The target is a Smr/MutS family protein from Pseudenhygromyxa sp. WMMC2535.

Target sequence: MDGELDLHNFSPKEVAPLVREAIAVCRARGILDMRVVHGKGKGVLRRTVHALLDKHPGVESYRLGGQGEGGWGATMVRLRPPGADSG

Starting minibinder sequence: SIKKKIKKAIKELKKVLREIAKTGTKDFTELKKKFNKVIKLLKKRYKNDKEQQKRIRVLKIALKGILKAEKKVMKKHIKMLILFLDAFLQ

Nothing here was measured in a laboratory: all structures and effects on binding are a model's predictions.

Binder Arg55, on helix 3, rests against target Glu21 and forms a salt bridge with it. What does Arg55Tyr do?

Result: Predicted binding is much weaker. Tyr55 touches target Glu21 and Val25, but the salt bridge is gone, as is the one from binder Lys79 to target Asp2. A neutral, rigid ring may suit this acidic spot less well than a flexible, positive side chain.

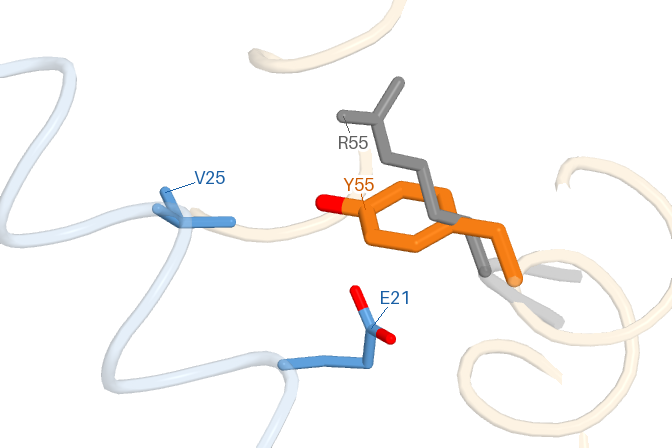
Arg55Tyr beside target Glu21 and Val25, with the old side chain gray, the new one orange and target residues blue. In every panel, a dashed line is a polar contact in that particular model; the text follows the consensus of the predictions, so the two can differ.

On helix 4, binder Phe84 nestles among target Leu5, Leu18, Glu21 and Ala22. How does Phe84Trp fare?

Result: The design is about level by the score, so Phe84 stays. Tryptophan keeps those contacts and adds target Val25, while binder His77 loses its hydrogen bond to target Asn9. This largely nonpolar patch seems to accept a bigger aromatic ring without rewarding it.

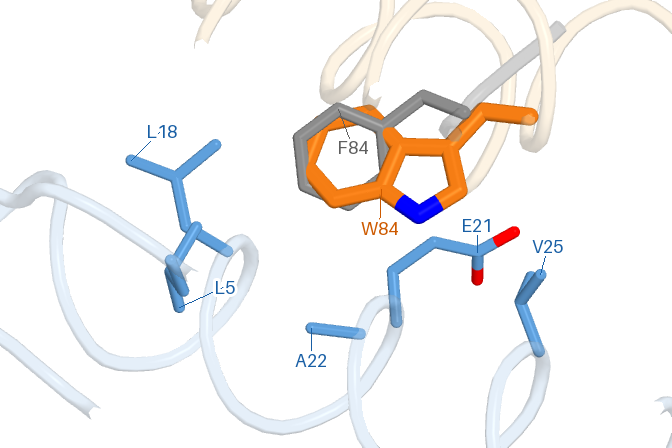
Phe84Trp among target Leu5, Leu18, Glu21, Ala22 and Val25.

Binder Ile61, on helix 3, lies against target Phe10, Glu14, Pro17 and Leu18. What follows from Ile61Ala?

Result: Predicted binding hardly changes, and the edit is not kept. Alanine reaches only target Leu18, suggesting that the wider contact of isoleucine is dispensable in this parent sequence.

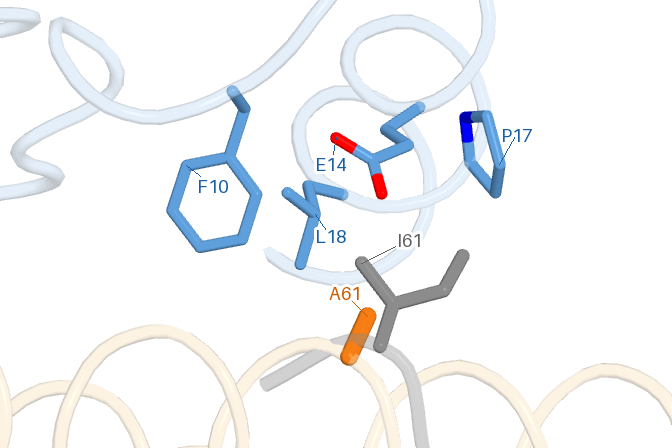
Ile61Ala with target Phe10, Glu14, Pro17 and Leu18.

Binder Val58, on helix 3, contacts target Pro17 and Glu21. Binder Asp86, on helix 4, touches target Met1 and forms a salt bridge with target Arg29. What happens with Val58Lys and Asp86Trp together?

Result: The design is far inferior by the score, and the model cannot place it reliably on the target, so its contacts are unknown. Crowding a charge into position 58 or losing the salt bridge at 86 could be responsible.

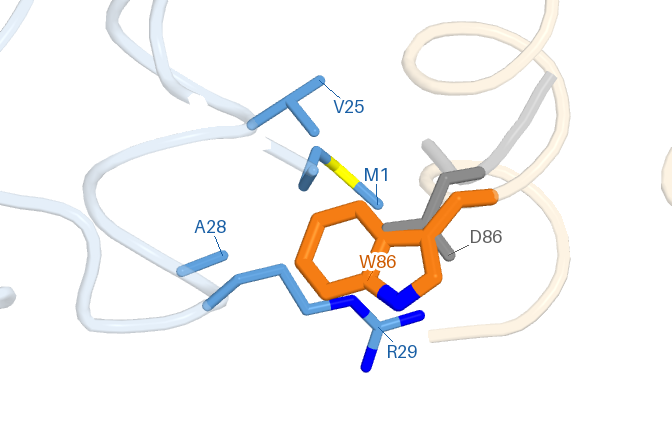
Asp86Trp, with the variant overlaid on the earlier pose, near target Met1, Val25, Ala28 and Arg29.

Binder Ala87, on helix 4, only grazes target Glu21 and Val25. What is the effect of Ala87Gly?

Result: Predicted binding is stronger, and Gly87 enters the parent sequence. Glycine skims the same residues, so the contacts do not explain the gain.

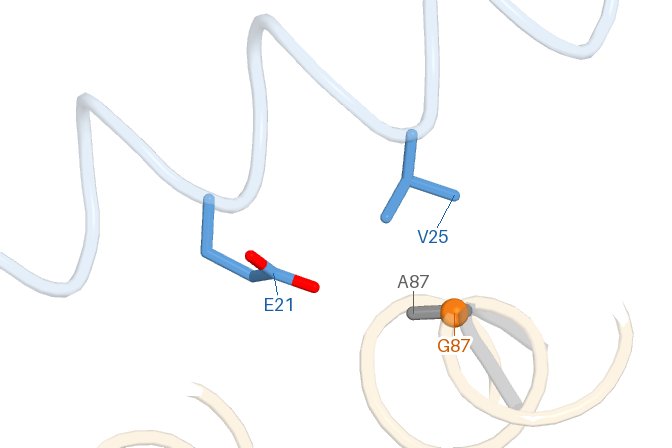
Ala87Gly near target Glu21 and Val25.

Binder Arg55 still leans on target Glu21 and pairs with its charge. How does Arg55Lys compare with the parent sequence?

Result: The two are roughly equal by the score, and arginine stays. Lysine touches target Glu21 without a salt bridge, so the bridge itself appears optional. Taken with the tyrosine design, this suggests that positive charge or flexibility is what counts here.

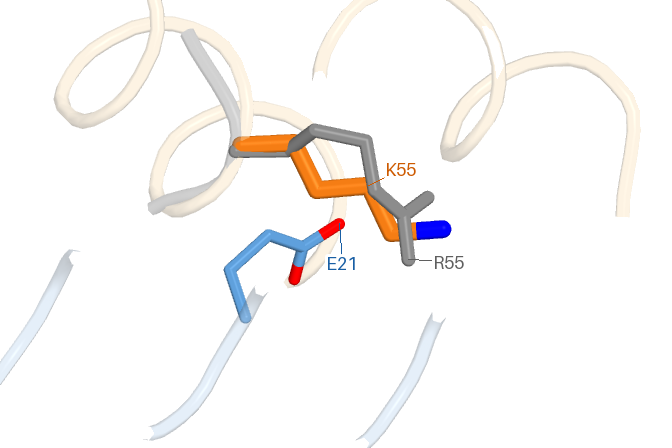
Arg55Lys beside target Glu21.

Binder Val58 sits against target Pro17 and Glu21, while its helix 3 neighbor Leu59 has no lasting contact with the target. What do Val58Leu and Leu59Val do together?

Result: They leave predicted binding much weaker. Leu58 adds target Leu18 and Val59 stays off the interface, but binder Ile61 loses target Glu14 and Leu18. The longer leucine may crowd the interface, or the branched valine may unsettle the binder's helix; neither edit is tested alone.

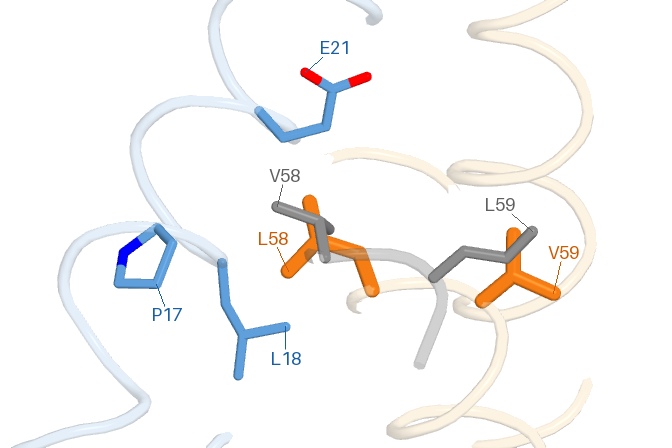
Val58Leu and Leu59Val with target Pro17, Leu18 and Glu21.

On helix 4, binder His77 hydrogen-bonds to target Asn9 and touches target Phe10, while binder Leu83 meets target Met1, Ala22 and Val25. How does a design with His77Phe and Leu83Phe fare?

Result: By the score, it is greatly inferior. Phe77 lies against target Asn9 and Phe10 without the hydrogen bond, and Phe83 adds target Cys26. Binder Lys76 and Lys79 lose their salt bridges to target Glu4 and Asp2. The added nonpolar bulk probably fails to repay the lost polar interactions.

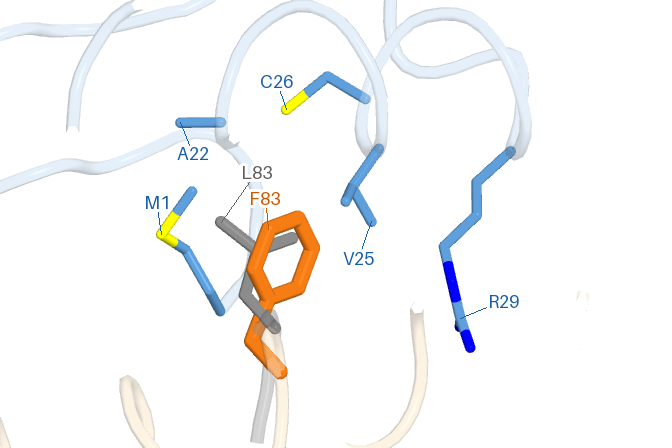
Leu83Phe among target Met1, Ala22, Val25, Cys26 and Arg29.

Binder Lys68, on helix 3, just brushes target Asn9, and binder Phe84 covers target Leu5, Leu18, Glu21 and Ala22. What comes of Lys68Asn with Phe84Lys?

Result: Predicted binding is far weaker, and no trustworthy arrangement of the complex emerges. Putting a charge on the mostly nonpolar patch under position 84 is a plausible cause, though the edit at 68 may contribute.

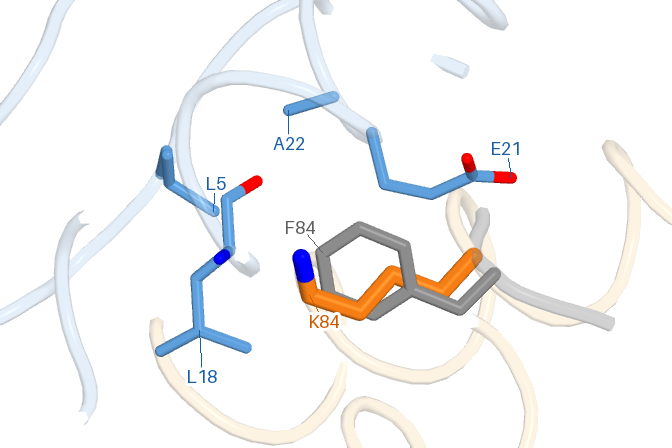
Phe84Lys, with the variant overlaid on the earlier pose, near target Leu5, Leu18, Glu21 and Ala22.

Binder Arg57, on helix 3, makes no consistent contact with the target. What does Arg57Leu do?

Result: Predicted binding is essentially unchanged, and the edit is dropped. Leucine does not engage the target either, which probably explains why exchanging a charged side chain for a nonpolar one matters so little.

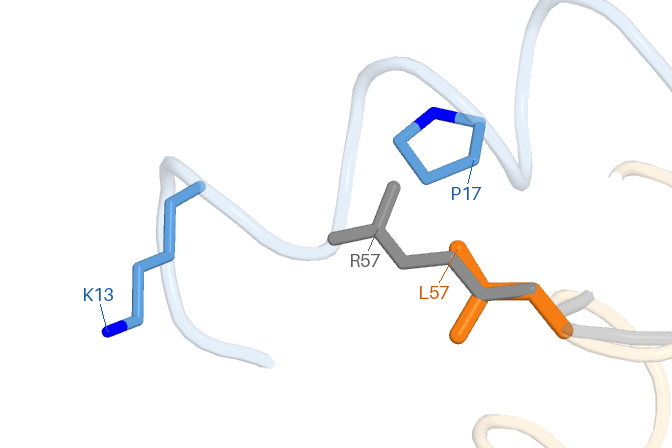
Arg57Leu with target Lys13 and Pro17.

Binder Ala62, on helix 3, lightly touches target Phe10. Binder His77 contacts the same ring and hydrogen-bonds to target Asn9. What happens with Ala62Met and His77Arg?

Result: Predicted binding is much stronger, and both edits join Gly87 in the parent sequence. Met62 reaches target Leu18. Arg77 keeps target Phe10, forms a salt bridge with target Asp6, and hydrogen-bonds to the backbone of target Asp6 and His8. Nearby, binder Val73 gains target Asp6, binder Leu83 gains target Arg29, and binder Met80 trades target Asp6 and Phe10 for Ala22. Arginine's long, positive, hydrogen-donating side chain seems well suited to this acidic strand and the adjoining loop, while methionine may extend the nonpolar contact. The share due to each edit is unknown.

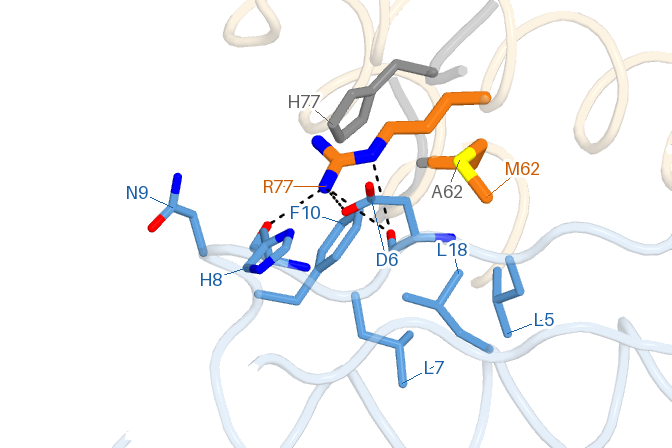
His77Arg and Ala62Met with the target stretch from Leu5 to Phe10 and target Leu18.

Binder Phe84 now rests on target Leu18, Glu21, Ala22 and Val25, while Gln90, at the binder's tail, has no stable target partner. How do Phe84Lys and Gln90Leu fare together?

Result: This design is far inferior by the score, and the binder docks differently. Lys84 touches target Leu18 and forms a salt bridge with target Glu21, while Leu90 meets target Ala24, Val25 and Ala28. These new interactions apparently cannot replace the fit of the aromatic ring.

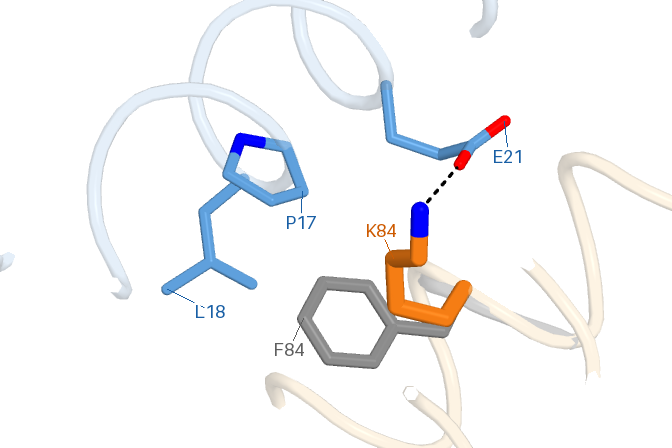
Phe84Lys, with the old binder overlaid on the new pose, near target Pro17, Leu18 and Glu21.

With binder Phe84 on that same patch of target Leu18, Glu21, Ala22 and Val25, what does Phe84Ile do alone?

Result: Predicted binding becomes much weaker. The binder takes a different pose, with Ile84 touching only target Leu18 and Glu21. Since tryptophan was tolerated earlier, the site seems to need a broad aromatic surface beyond mere hydrophobicity.

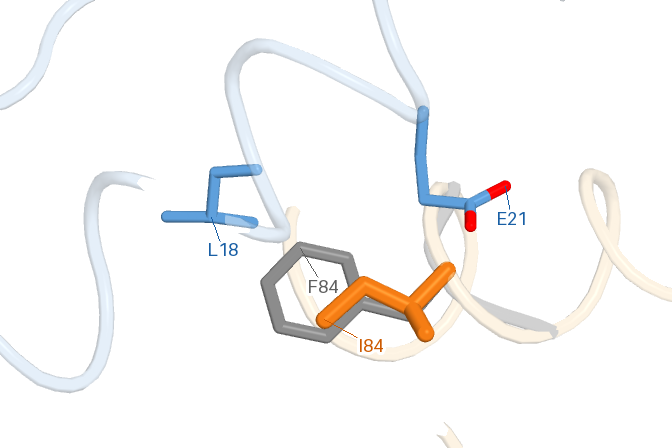
Phe84Ile, with the old binder overlaid on the new pose, beside target Leu18 and Glu21.

On helix 4, binder Met80 contacts target Leu5 and Ala22, and binder Leu83 contacts target Val25, Arg29 and Ile31. What follows from Met80Asp with Leu83Lys?

Result: The design is inferior by the score, and by a wide margin. Asp80 sits near the like charge of target Asp2, Lys83 scarcely reaches target Met1 and Arg29, and binder Ile61 and Met62 both lose target Leu18. Charged groups probably make poor substitutes for nonpolar packing here, though either edit could dominate.

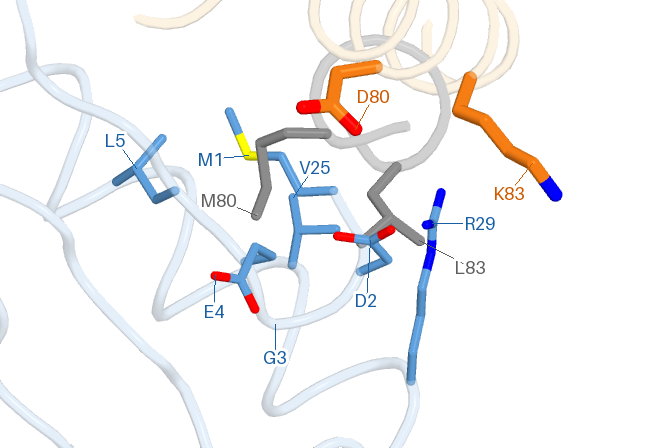
Met80Asp and Leu83Lys with target Met1, Asp2, Leu5, Val25 and Arg29.

Binder Ile61 touches target Phe10, Glu14 and Leu18, and binder Phe84 spans the target helix from Leu18 to Val25. What is the effect of Ile61Gly with Phe84Val?

Result: Predicted binding is far weaker, and the binder sits differently. Gly61 has no steady partner, and Val84 keeps only target Glu21. Judging by Phe84Ile, losing the ring may be enough to explain this, and glycine could also loosen helix 3.

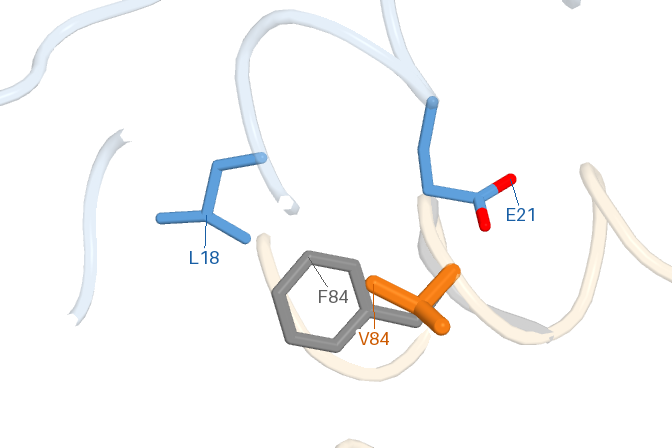
Phe84Val, with the old binder overlaid on the new pose, beside target Leu18 and Glu21.

Binder Val73, on helix 4, rests against target Asp6, while binder Ile61 meets target Phe10, Glu14 and Leu18. How does a design with Ile61Asn and Val73Ser compare?

Result: It is much inferior by the score. The binder adopts another pose, in which neither new residue keeps contact with the target. Small polar side chains may favor water over the surfaces that the nonpolar ones covered.

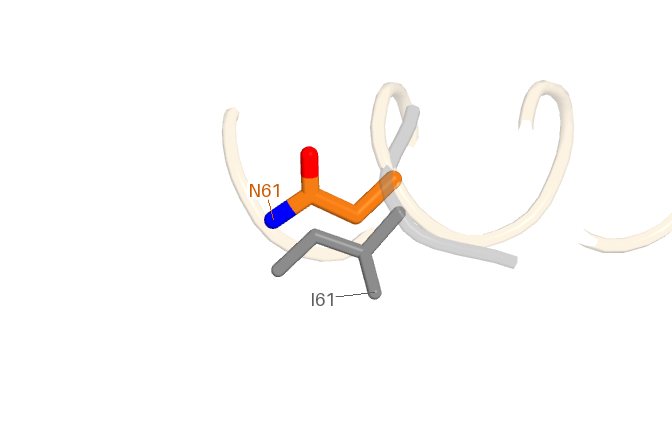
Ile61Asn, with the old binder overlaid on the new pose and no target residue near enough to draw.

Binder Asp86 forms a salt bridge with target Arg29, and binder Ile61 still touches target Phe10, Glu14 and Leu18. What do Ile61Ala and Asp86Phe do together?

Result: The pair makes predicted binding much weaker and changes the pose. Ala61 comes away from the target, while Phe86 lies on target Val25 and Arg29 with no charge to pair. Ile61Ala alone was neutral, which points toward the edit at 86, but that was in an earlier parent sequence.

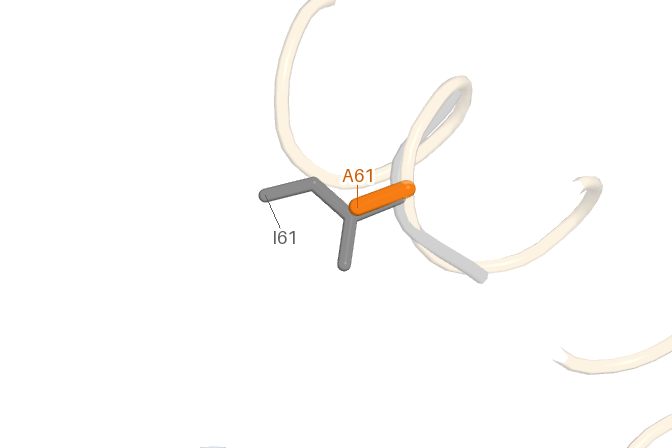
Ile61Ala, with the old binder overlaid on the new pose and no target residue within drawing range.

Binder Val58 contacts target Pro17, Leu18 and Glu21, and binder Phe84 contacts target Leu18, Glu21, Ala22 and Val25. What comes of Val58Ser with Phe84His?

Result: Predicted binding is far weaker, and the pose shifts. Ser58 retains only target Pro17, while His84 gains that proline but loses target Ala22 and Val25. Binder Ile61 also loses target Phe10 and Leu18. Both replacements are smaller and more polar, so they likely cover this nonpolar surface less well.

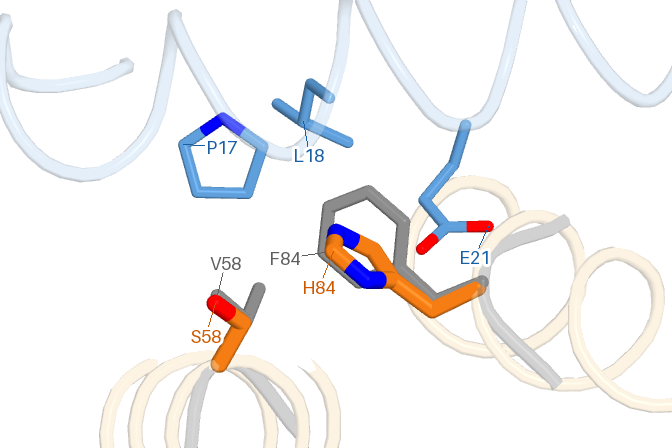
Phe84His and Val58Ser, with the old binder overlaid on the new pose, near target Pro17, Leu18 and Glu21.

Binder Leu83 lies against target Val25, Arg29 and Ile31. How does Leu83Met fare?

Result: By the score there is little difference, and leucine stays. Methionine keeps those contacts and adds target Cys26, suggesting that a flexible nonpolar side chain of similar size serves equally well.

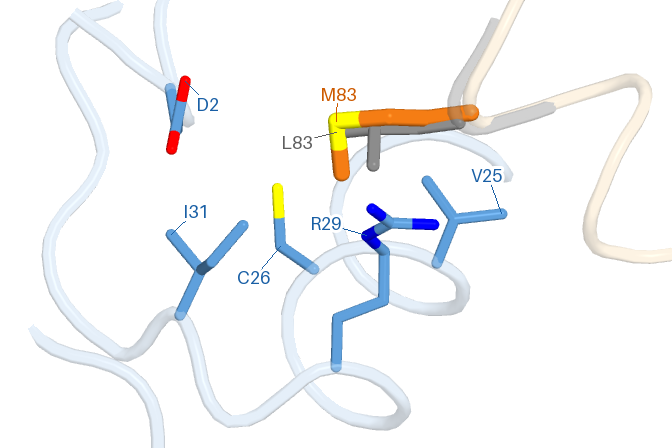
Leu83Met with target Asp2, Val25, Cys26, Arg29 and Ile31.

The best design overall carries Ala62Met, His77Arg and Ala87Gly. Its predicted binding is much stronger than that of the starting sequence, and its interface is modelled with confidence.

Final sequence: SIKKKIKKAIKELKKVLREIAKTGTKDFTELKKKFNKVIKLLKKRYKNDKEQQKRIRVLKIMLKGILKAEKKVMKKRIKMLILFLDGFLQ

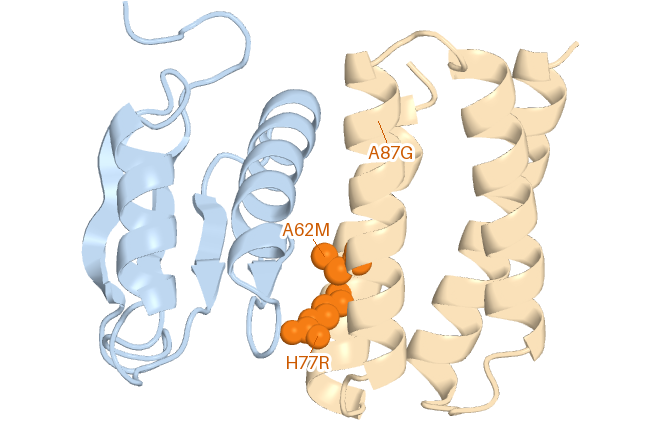
The whole final complex, with the target pale blue, the binder pale orange and the side chains that differ from the start as orange spheres.

The predictions favor a binder whose helices 3 and 4 lay nonpolar side chains over target Leu18, Ala22 and Val25. The clearest preference is for a large aromatic at binder position 84, either phenylalanine or tryptophan. Around it, the favored binder has Val58, Ile61, Met62, Met80 and leucine or methionine at 83, although most of the evidence for these comes from paired edits, and alanine at 61 was once tolerated. Glycine is preferred to alanine at 87, for reasons the contacts do not reveal.

At the rim, the predictions favor complementary charges: binder Arg77 against target Asp6 and the nearby backbone, arginine or lysine at binder position 55 beside target Glu21, and binder Asp86 opposite target Arg29. In the final model, binder Lys64 and Lys76 also pair with target Glu14 and Glu4, respectively.

The predictions disfavor tyrosine at binder position 55 and smaller or charged residues at 84. They also disfavor designs that put polar or charged groups in the nonpolar center, or that replace the polar residues at 77 or 86 with aromatic rings, though those edits always came with another. Touching more of the target does not by itself make predicted binding stronger; the side chain's chemistry has to suit the surface it meets.